Tuning a minibinder against a DUF3795 domain-containing protein

A helical proline is the landmark of this site on the target, a DUF3795 domain-containing protein from the PVC group. Both interface helices of the starting 94-residue minibinder rest against it. Every structure here is a model, and each effect on binding comes from a computed assessment of the interface, with no experiment behind it.

Target sequence: MEIAFCGIFCAACELHLKGNKDGKKCKGCTHPSMESKCAVFLCAKEKKVVNCGLCDSFESCEKLIKHHEKPLYRQVARRTCARVKKDGLAAAAAELKTRWTCAACGKLFPWNTTGTCPHCGKQVAVLSEKDG

Starting binder: GNGPAQGSNLEQALIMLQEYNQELEELEDDLTDEEERDAKAILSDLVWAIEVVRLYHEKNGLPISPEIQALFAKTGRTYAATEKKLERKRKRRQ

A model of the two together, with the target as the first chain:
Amino acid sequence: MEIAFCGIFCAACELHLKGNKDGKKCKGCTHPSMESKCAVFLCAKEKKVVNCGLCDSFESCEKLIKHHEKPLYRQVARRTCARVKKDGLAAAAAELKTRWTCAACGKLFPWNTTGTCPHCGKQVAVLSEKDG
Amino acid sequence: GNGPAQGSNLEQALIMLQEYNQELEELEDDLTDEEERDAKAILSDLVWAIEVVRLYHEKNGLPISPEIQALFAKTGRTYAATEKKLERKRKRRQ
Repeated sequence: MEIAFCGIFCAACELHLKGNKDGKKCKGCTHPSMESKCAVFLCAKEKKVVNCGLCDSFESCEKLIKHHEKPLYRQVARRTCARVKKDGLAAAAAELKTRWTCAACGKLFPWNTTGTCPHCGKQVAVLSEKDG
Repeated sequence: GNGPAQGSNLEQALIMLQEYNQELEELEDDLTDEEERDAKAILSDLVWAIEVVRLYHEKNGLPISPEIQALFAKTGRTYAATEKKLERKRKRRQ
């Protein structure tokens, strides 16, 4: 899946696209081989939900609310979970894929970009409070 | 149809089962080291996805449909076949 349990869009995450400083690429929190100590990850696996937006406690979960407080990309992730609750995981993922695909070259670019596509150099919209 | 609500935990878990079954069925009998690692991870996620489906039916008081029962049976066969490939890979290393 392209959306993490907590609502981060892993398909356009810099760690997924470019890897860490050792060159290892993150496969995303919902990848079969992922092991994580993140409390949100562990809770979602235990409760058997594919996204926290689909958890019965989404609105009131203090753990998740605190996780989503800061920084901006996590605030966006909370809105993504709300979109998943409203419209479903597939619809949310399709919109995010469109948002983070460069119109000039057709490749995904990282949502933490500073305003240019790393593949072709064209300008792209940076992450904002309107995202998610 | 009478399928699960769009975007539900059930719908996504069924997609996971279908995609994982296909991926495992495409494996050759002689696995690479990478295929071995991926297959082990997929088997674990198959079990989790089955649990998601069962929990959904339990929470909603729904009987598991014949179509989903058939998918579970197919998944069981795929699981067993994949374990045999993994066992052969492990024994060849010894």

That proline is target Pro32. Each step mutates the baseline, meaning the best binder so far, and is compared with it.

1. K59E reverses the charge of Lys59 in binder helix 2, which forms a salt bridge with target Asp56. The predicted effect is negative, and the starting design stays. The variant cannot be placed reliably on the target, plausibly because an attractive pair has become two repelling carboxylates.

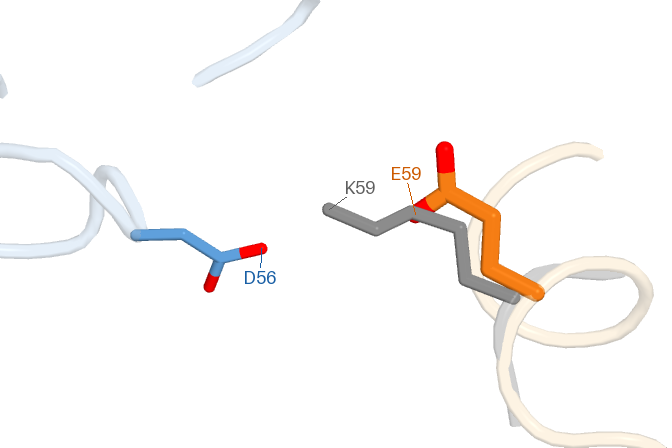
K59E laid onto the baseline pose beside target Asp56, with the old side chain gray, the new one orange and the target residue blue. Only one of the repeated predictions is pictured each time, with dashes for its possible hydrogen bonds; only those that persist from model to model count as bonds in the text.

2. G7Q+M16F+Y20F changes helix 1, where Gly7 grazes target Leu54, Gly88 and Leu89, Met16 has no consistent partner, and Tyr20 rests on target Pro32. The predicted effect is strongly positive, making this the baseline. Phe16 packs against target Met1, Thr30 and Val50, Phe20 stays on Pro32, and Gln7 makes no lasting contact. The binder shifts, gaining hydrogen bonds from its Ser8 to the target's Leu89 backbone and from its Glu23 to target His31, while the Lys59 salt bridge is among the contacts lost. New aromatic packing at position 16 is a likely contributor, but the three mutations are not separated.

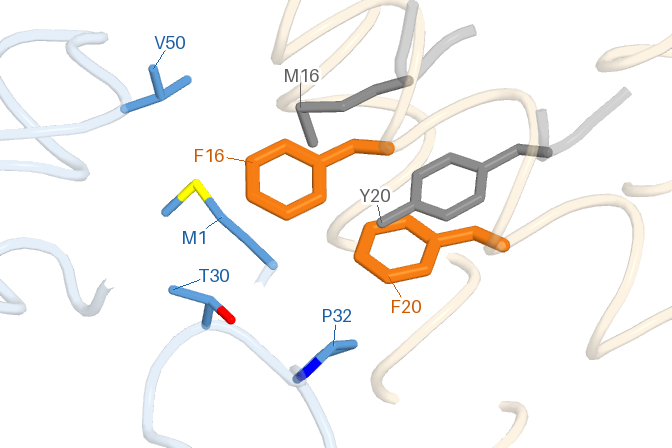
M16F+Y20F with target Met1, Thr30, Pro32 and Val50.

3. E23D+D45E+V52N involves both helices. Binder Glu23 hydrogen-bonds to target His31, Asp45 touches target Pro32 and pairs with target Lys45, and Val52 leans on target Lys48. Together they have a strongly negative predicted effect and are dropped. No dependable pose emerges. Resizing the acids may misplace their carboxylates, and asparagine may suit a lysine's hydrocarbon stem less well than valine does.

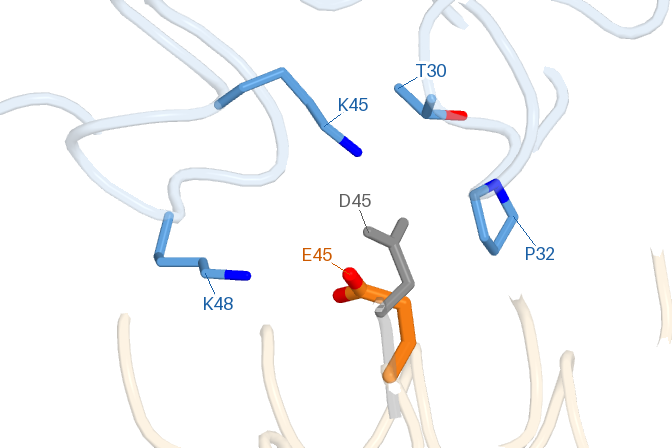
D45E with target Thr30, Pro32, Lys45 and Lys48.

4. F20Y+A41K+V52F replaces Phe20 and Ala41, which meet target Pro32 from helices 1 and 2, along with Val52 against target Lys48. The baseline holds, as the predicted effect is strongly negative. Without a trustworthy pose the cause is uncertain, though lysine and phenylalanine could crowd places that held smaller side chains.

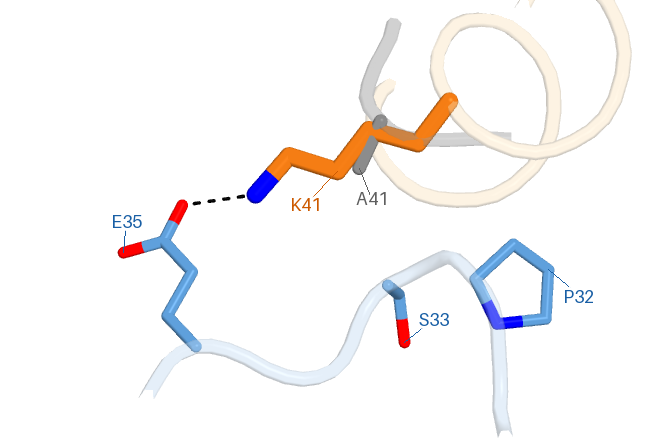
A41K with target Pro32, Ser33 and Glu35.

5. Q12K puts a charge on helix 1 where Gln12 lies against target Met1, Val50 and Leu89. On its own it has a large negative predicted effect, so Gln12 stays. The model finds no convincing arrangement for the complex. These nonpolar neighbours probably accept a neutral amide more readily than a charge that must give up water.

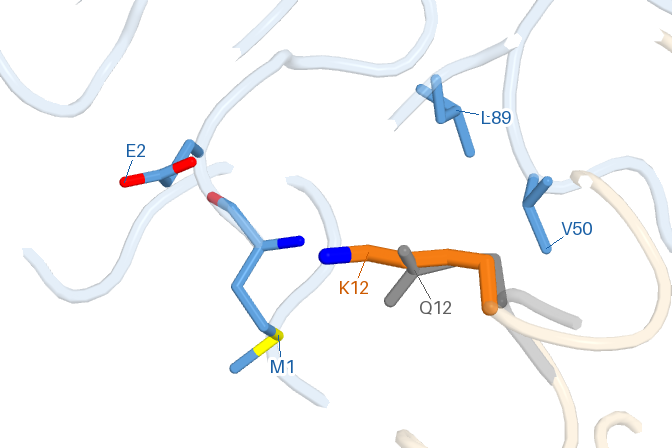
Q12K with target Met1, Glu2, Val50 and Leu89.

6. N9Q lengthens a helix 1 amide by one methylene. Asn9 hydrogen-bonds to the target backbone at Lys48 and Val50 and touches target Val49 and Leu54. The predicted effect is positive, and the mutation is carried forward. Gln9 retains those interactions and adds packing on Val50, while binder Trp48 regains contact with Val49. The extra reach seems to improve the fit without sacrificing hydrogen bonds.

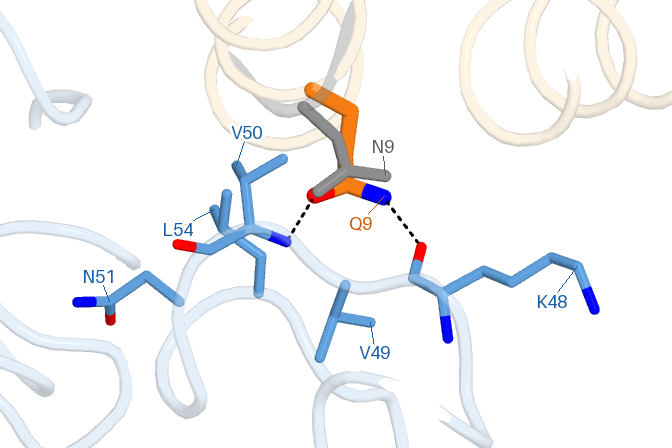
N9Q with target Lys48, Val49, Val50, Asn51 and Leu54.

7. A5V enlarges Ala5, near the start of helix 1, which only brushes target Leu54 and Lys85. Its predicted effect is negative, so alanine remains. Val5 does settle against Leu54, so the contacts do not explain the result. One possibility is that a beta-branched side chain is less comfortable in the helix.

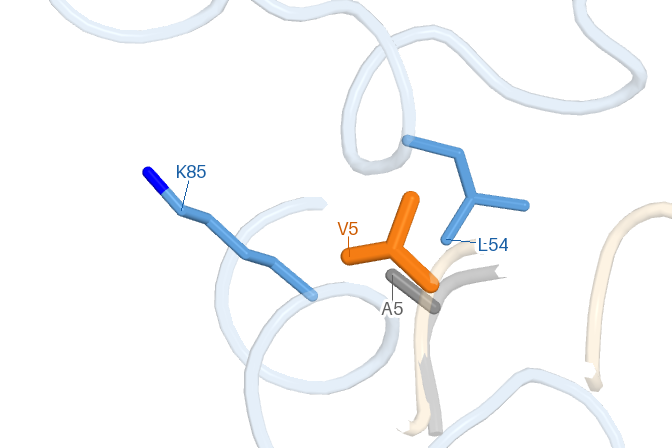
A5V with target Leu54 and Lys85.

8. D45F puts an aromatic ring in helix 2 in place of Asp45, which touches target Pro32 and forms a salt bridge with target Lys45. With a positive predicted effect, it joins the baseline. Phe45 contacts target Phe5, Pro32, Phe41 and Lys45. Binder Phe16 also picks up target Phe5, and binder Phe20 and Glu23 pack against target His31. Covering this largely nonpolar patch appears to be worth more than the lost charge pair.

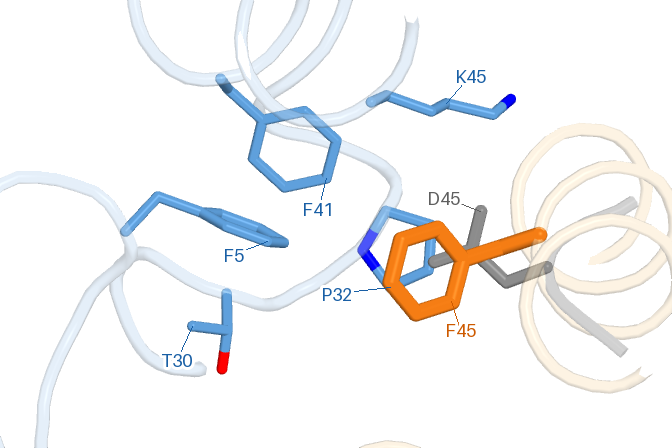
D45F with target Phe5, Thr30, Pro32, Phe41 and Lys45.

9. E11W+E19F+F45Y adds a hydroxyl to that ring and replaces two helix 1 acids. Glu11 skims target Ala90, while Glu19 touches target Met1 and hydrogen-bonds to its backbone. The predicted effect is negative, and none is kept. Trp11 still hardly reaches Ala90, and Phe19 touches Met1 without the hydrogen bond. Tyr45 bonds to the backbone of target Thr30 but loses target Lys45. Either loss might contribute, though no single mutation can be blamed.

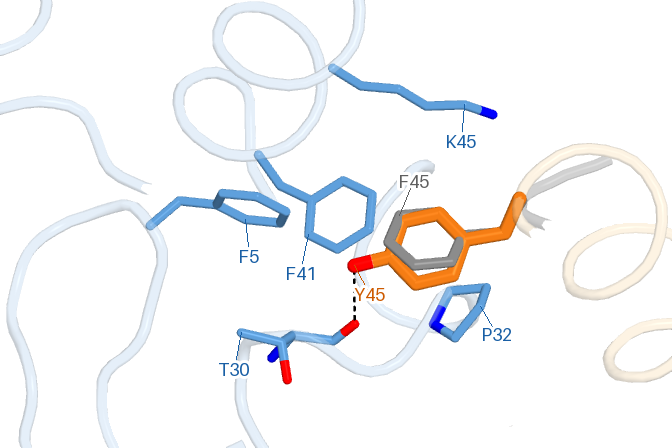
F45Y with target Phe5, Thr30, Pro32, Phe41 and Lys45.

10. A13E introduces an acid in helix 1, where Ala13 lightly touches target Val50. Here the predicted effect is strongly negative, leaving the baseline unchanged. Glu13 presses on Val50, but binder Pro4, Gln9 and Trp48 lose contact with target Asp87, Leu54 and Phe5, respectively. A bulkier, charged group against valine probably pays a desolvation cost and disturbs the surrounding fit.

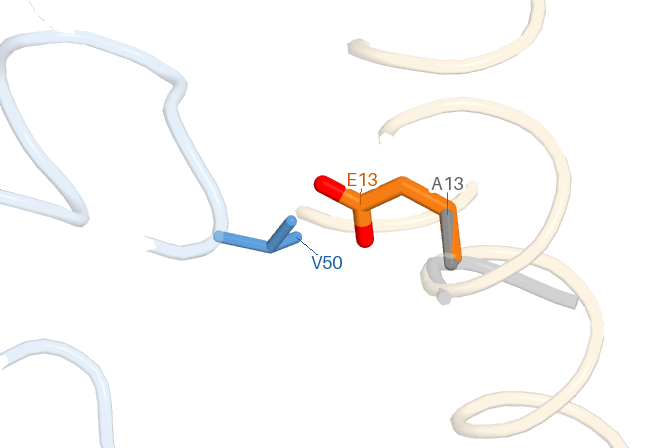
A13E with target Val50.

11. Q9N shortens Gln9, which bonds to the target backbone at Lys48 and Val50 and lies against target Val49, Val50 and Leu54. The reversal has a negative predicted effect and is discarded. Asn9 preserves the hydrogen bonds but packs only against Val50. As in step 6, glutamine's advantage seems to lie in broader packing.

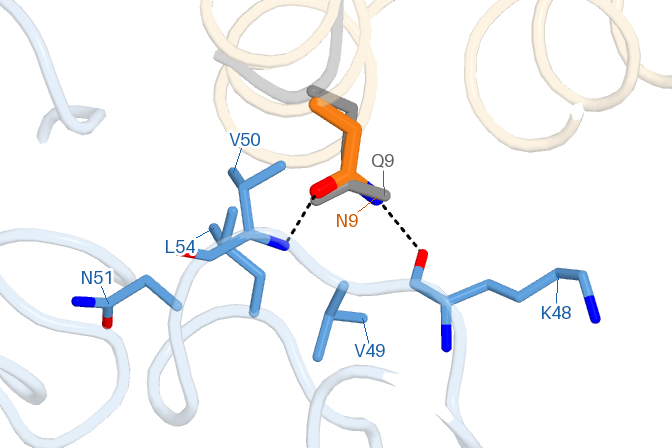
Q9N with target Lys48, Val49, Val50, Asn51 and Leu54.

12. P4S+Q9N+Q12Y combines the same shortening with helix 1 mutations at Pro4, which rests on target Asp87, and Gln12, which contacts target Val50 and Leu89. The predicted effect is large and negative, so the baseline stands. Ser4 only grazes target Asp87 and Gly88, Asn9 again loses packing, and Tyr12 adds target Met1 to the existing contacts. The drop exceeds that of Q9N alone, suggesting a further cost from P4S, Q12Y or both.

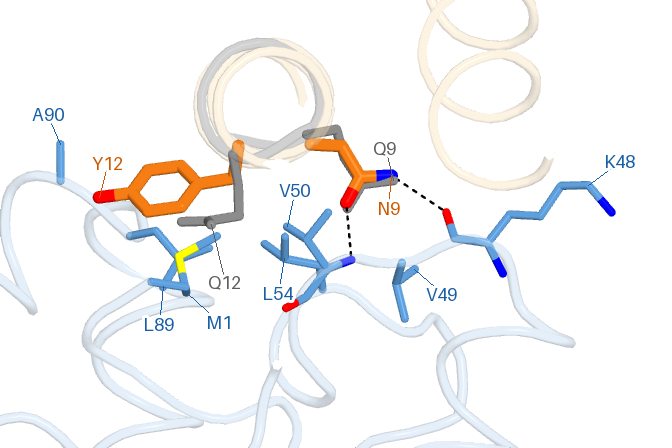
Q9N+Q12Y with target Met1, Lys48, Val49, Val50, Leu54, Leu89 and Ala90.

13. D38A removes the carboxylate of Asp38 in helix 2, a residue that forms a salt bridge with target Lys27 and touches target His31. A strongly negative predicted effect keeps Asp38 in place. The variant has no reliable docked position, which suggests that the acid helps anchor this end of the interface.

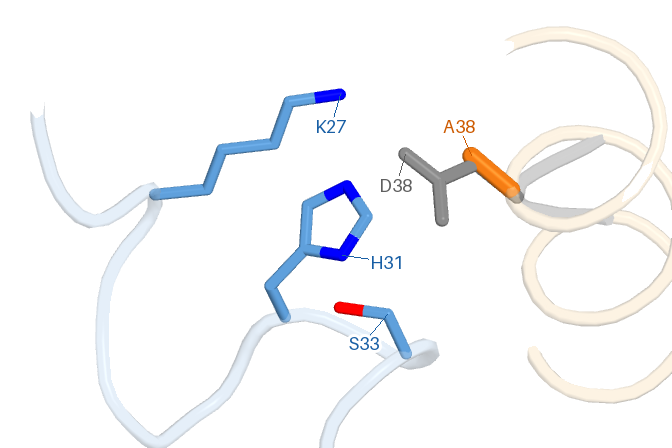
D38A laid onto the baseline pose, with target Lys27, His31 and Ser33.

14. E19D shortens Glu19, the helix 1 acid that lies against target Met1 and bonds to its backbone. The predicted effect is about neutral, and Glu19 is retained. Asp19 loses the hydrogen bond and scarcely reaches Met1. That bond therefore looks dispensable, making its loss a weak explanation for step 9.

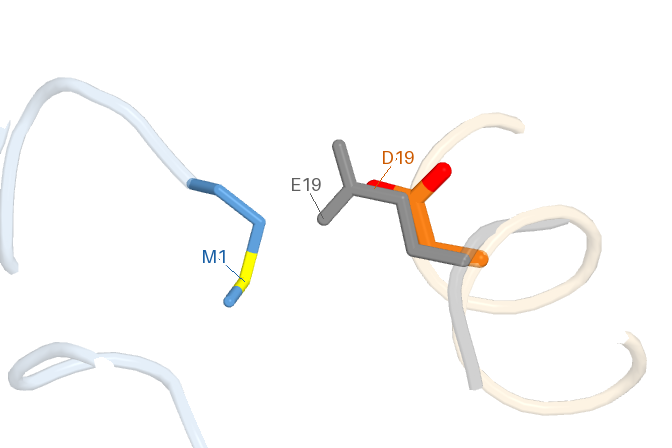
E19D with target Met1.

15. P4Q+A5G+D38E alters Pro4 against target Asp87, Ala5 at the edge of target Leu54, and Asp38 beside target Lys27 and His31. Overall the predicted effect is essentially neutral, and the baseline stays. The new residues keep the same contacts, including a salt bridge from Glu38 to Lys27. Read alongside D38A, this suggests that charge matters more than length at position 38, although the mutations could offset one another.

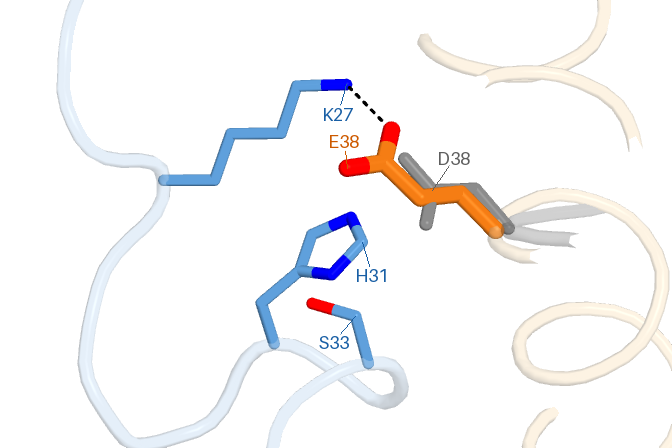
D38E with target Lys27, His31 and Ser33.

16. A13S+I15V+I42L changes Ala13, which brushes target Val50, Ile15, which has no regular target partner, and helix 2's Ile42, which sits on target His31 and Pro32. The set is roughly neutral in predicted effect and is not adopted. Ser13 still brushes Val50, Val15 stays uninvolved, and Leu42 keeps only Pro32. Position 13 apparently accommodates a small polar group much better than glutamate.

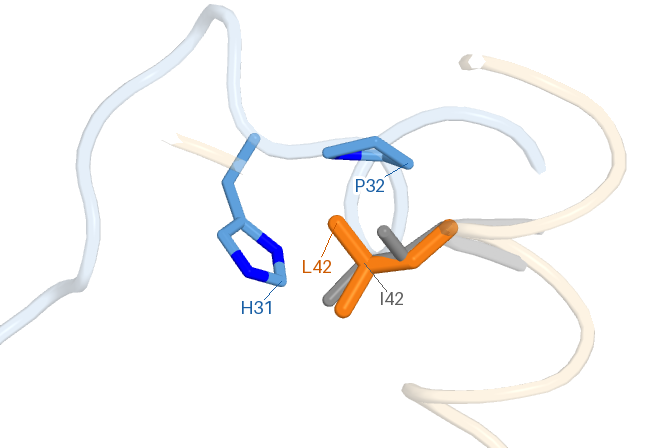
I42L with target His31 and Pro32.

The best design is the baseline from step 8, carrying G7Q+N9Q+M16F+Y20F+D45F. Its interface is modelled with confidence, and the predicted effect relative to the start is strongly positive.

Final binder: GNGPAQQSQLEQALIFLQEFNQELEELEDDLTDEEERDAKAILSFLVWAIEVVRLYHEKNGLPISPEIQALFAKTGRTYAATEKKLERKRKRRQ

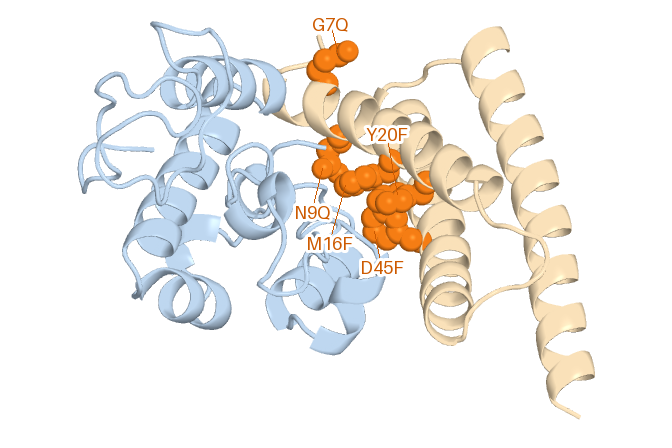
The final complex, with the target pale blue, the binder pale orange and side chains that differ from the start as orange spheres.

Against this target, the predictions favor an aromatic centre with polar anchors around it. Binder Phe45 covers target Phe5, Pro32 and Phe41, and is supported by a single mutation. Binder Phe16 and Phe20 extend the packing to target Val50 and His31, though their support comes from a combined change. Binder Trp48 lies along target Lys45, Lys48 and Val49 but is never varied. For the anchors, the models prefer glutamine at binder position 9 to reach the target backbone, neutral glutamine at 12, and an acid at 38 facing target Lys27, with a small side chain at 13.

The predictions disfavor placing lysine at 12 or glutamate at 13 beside target Val50, shortening Gln9, removing the acid at 38, or putting valine at 5.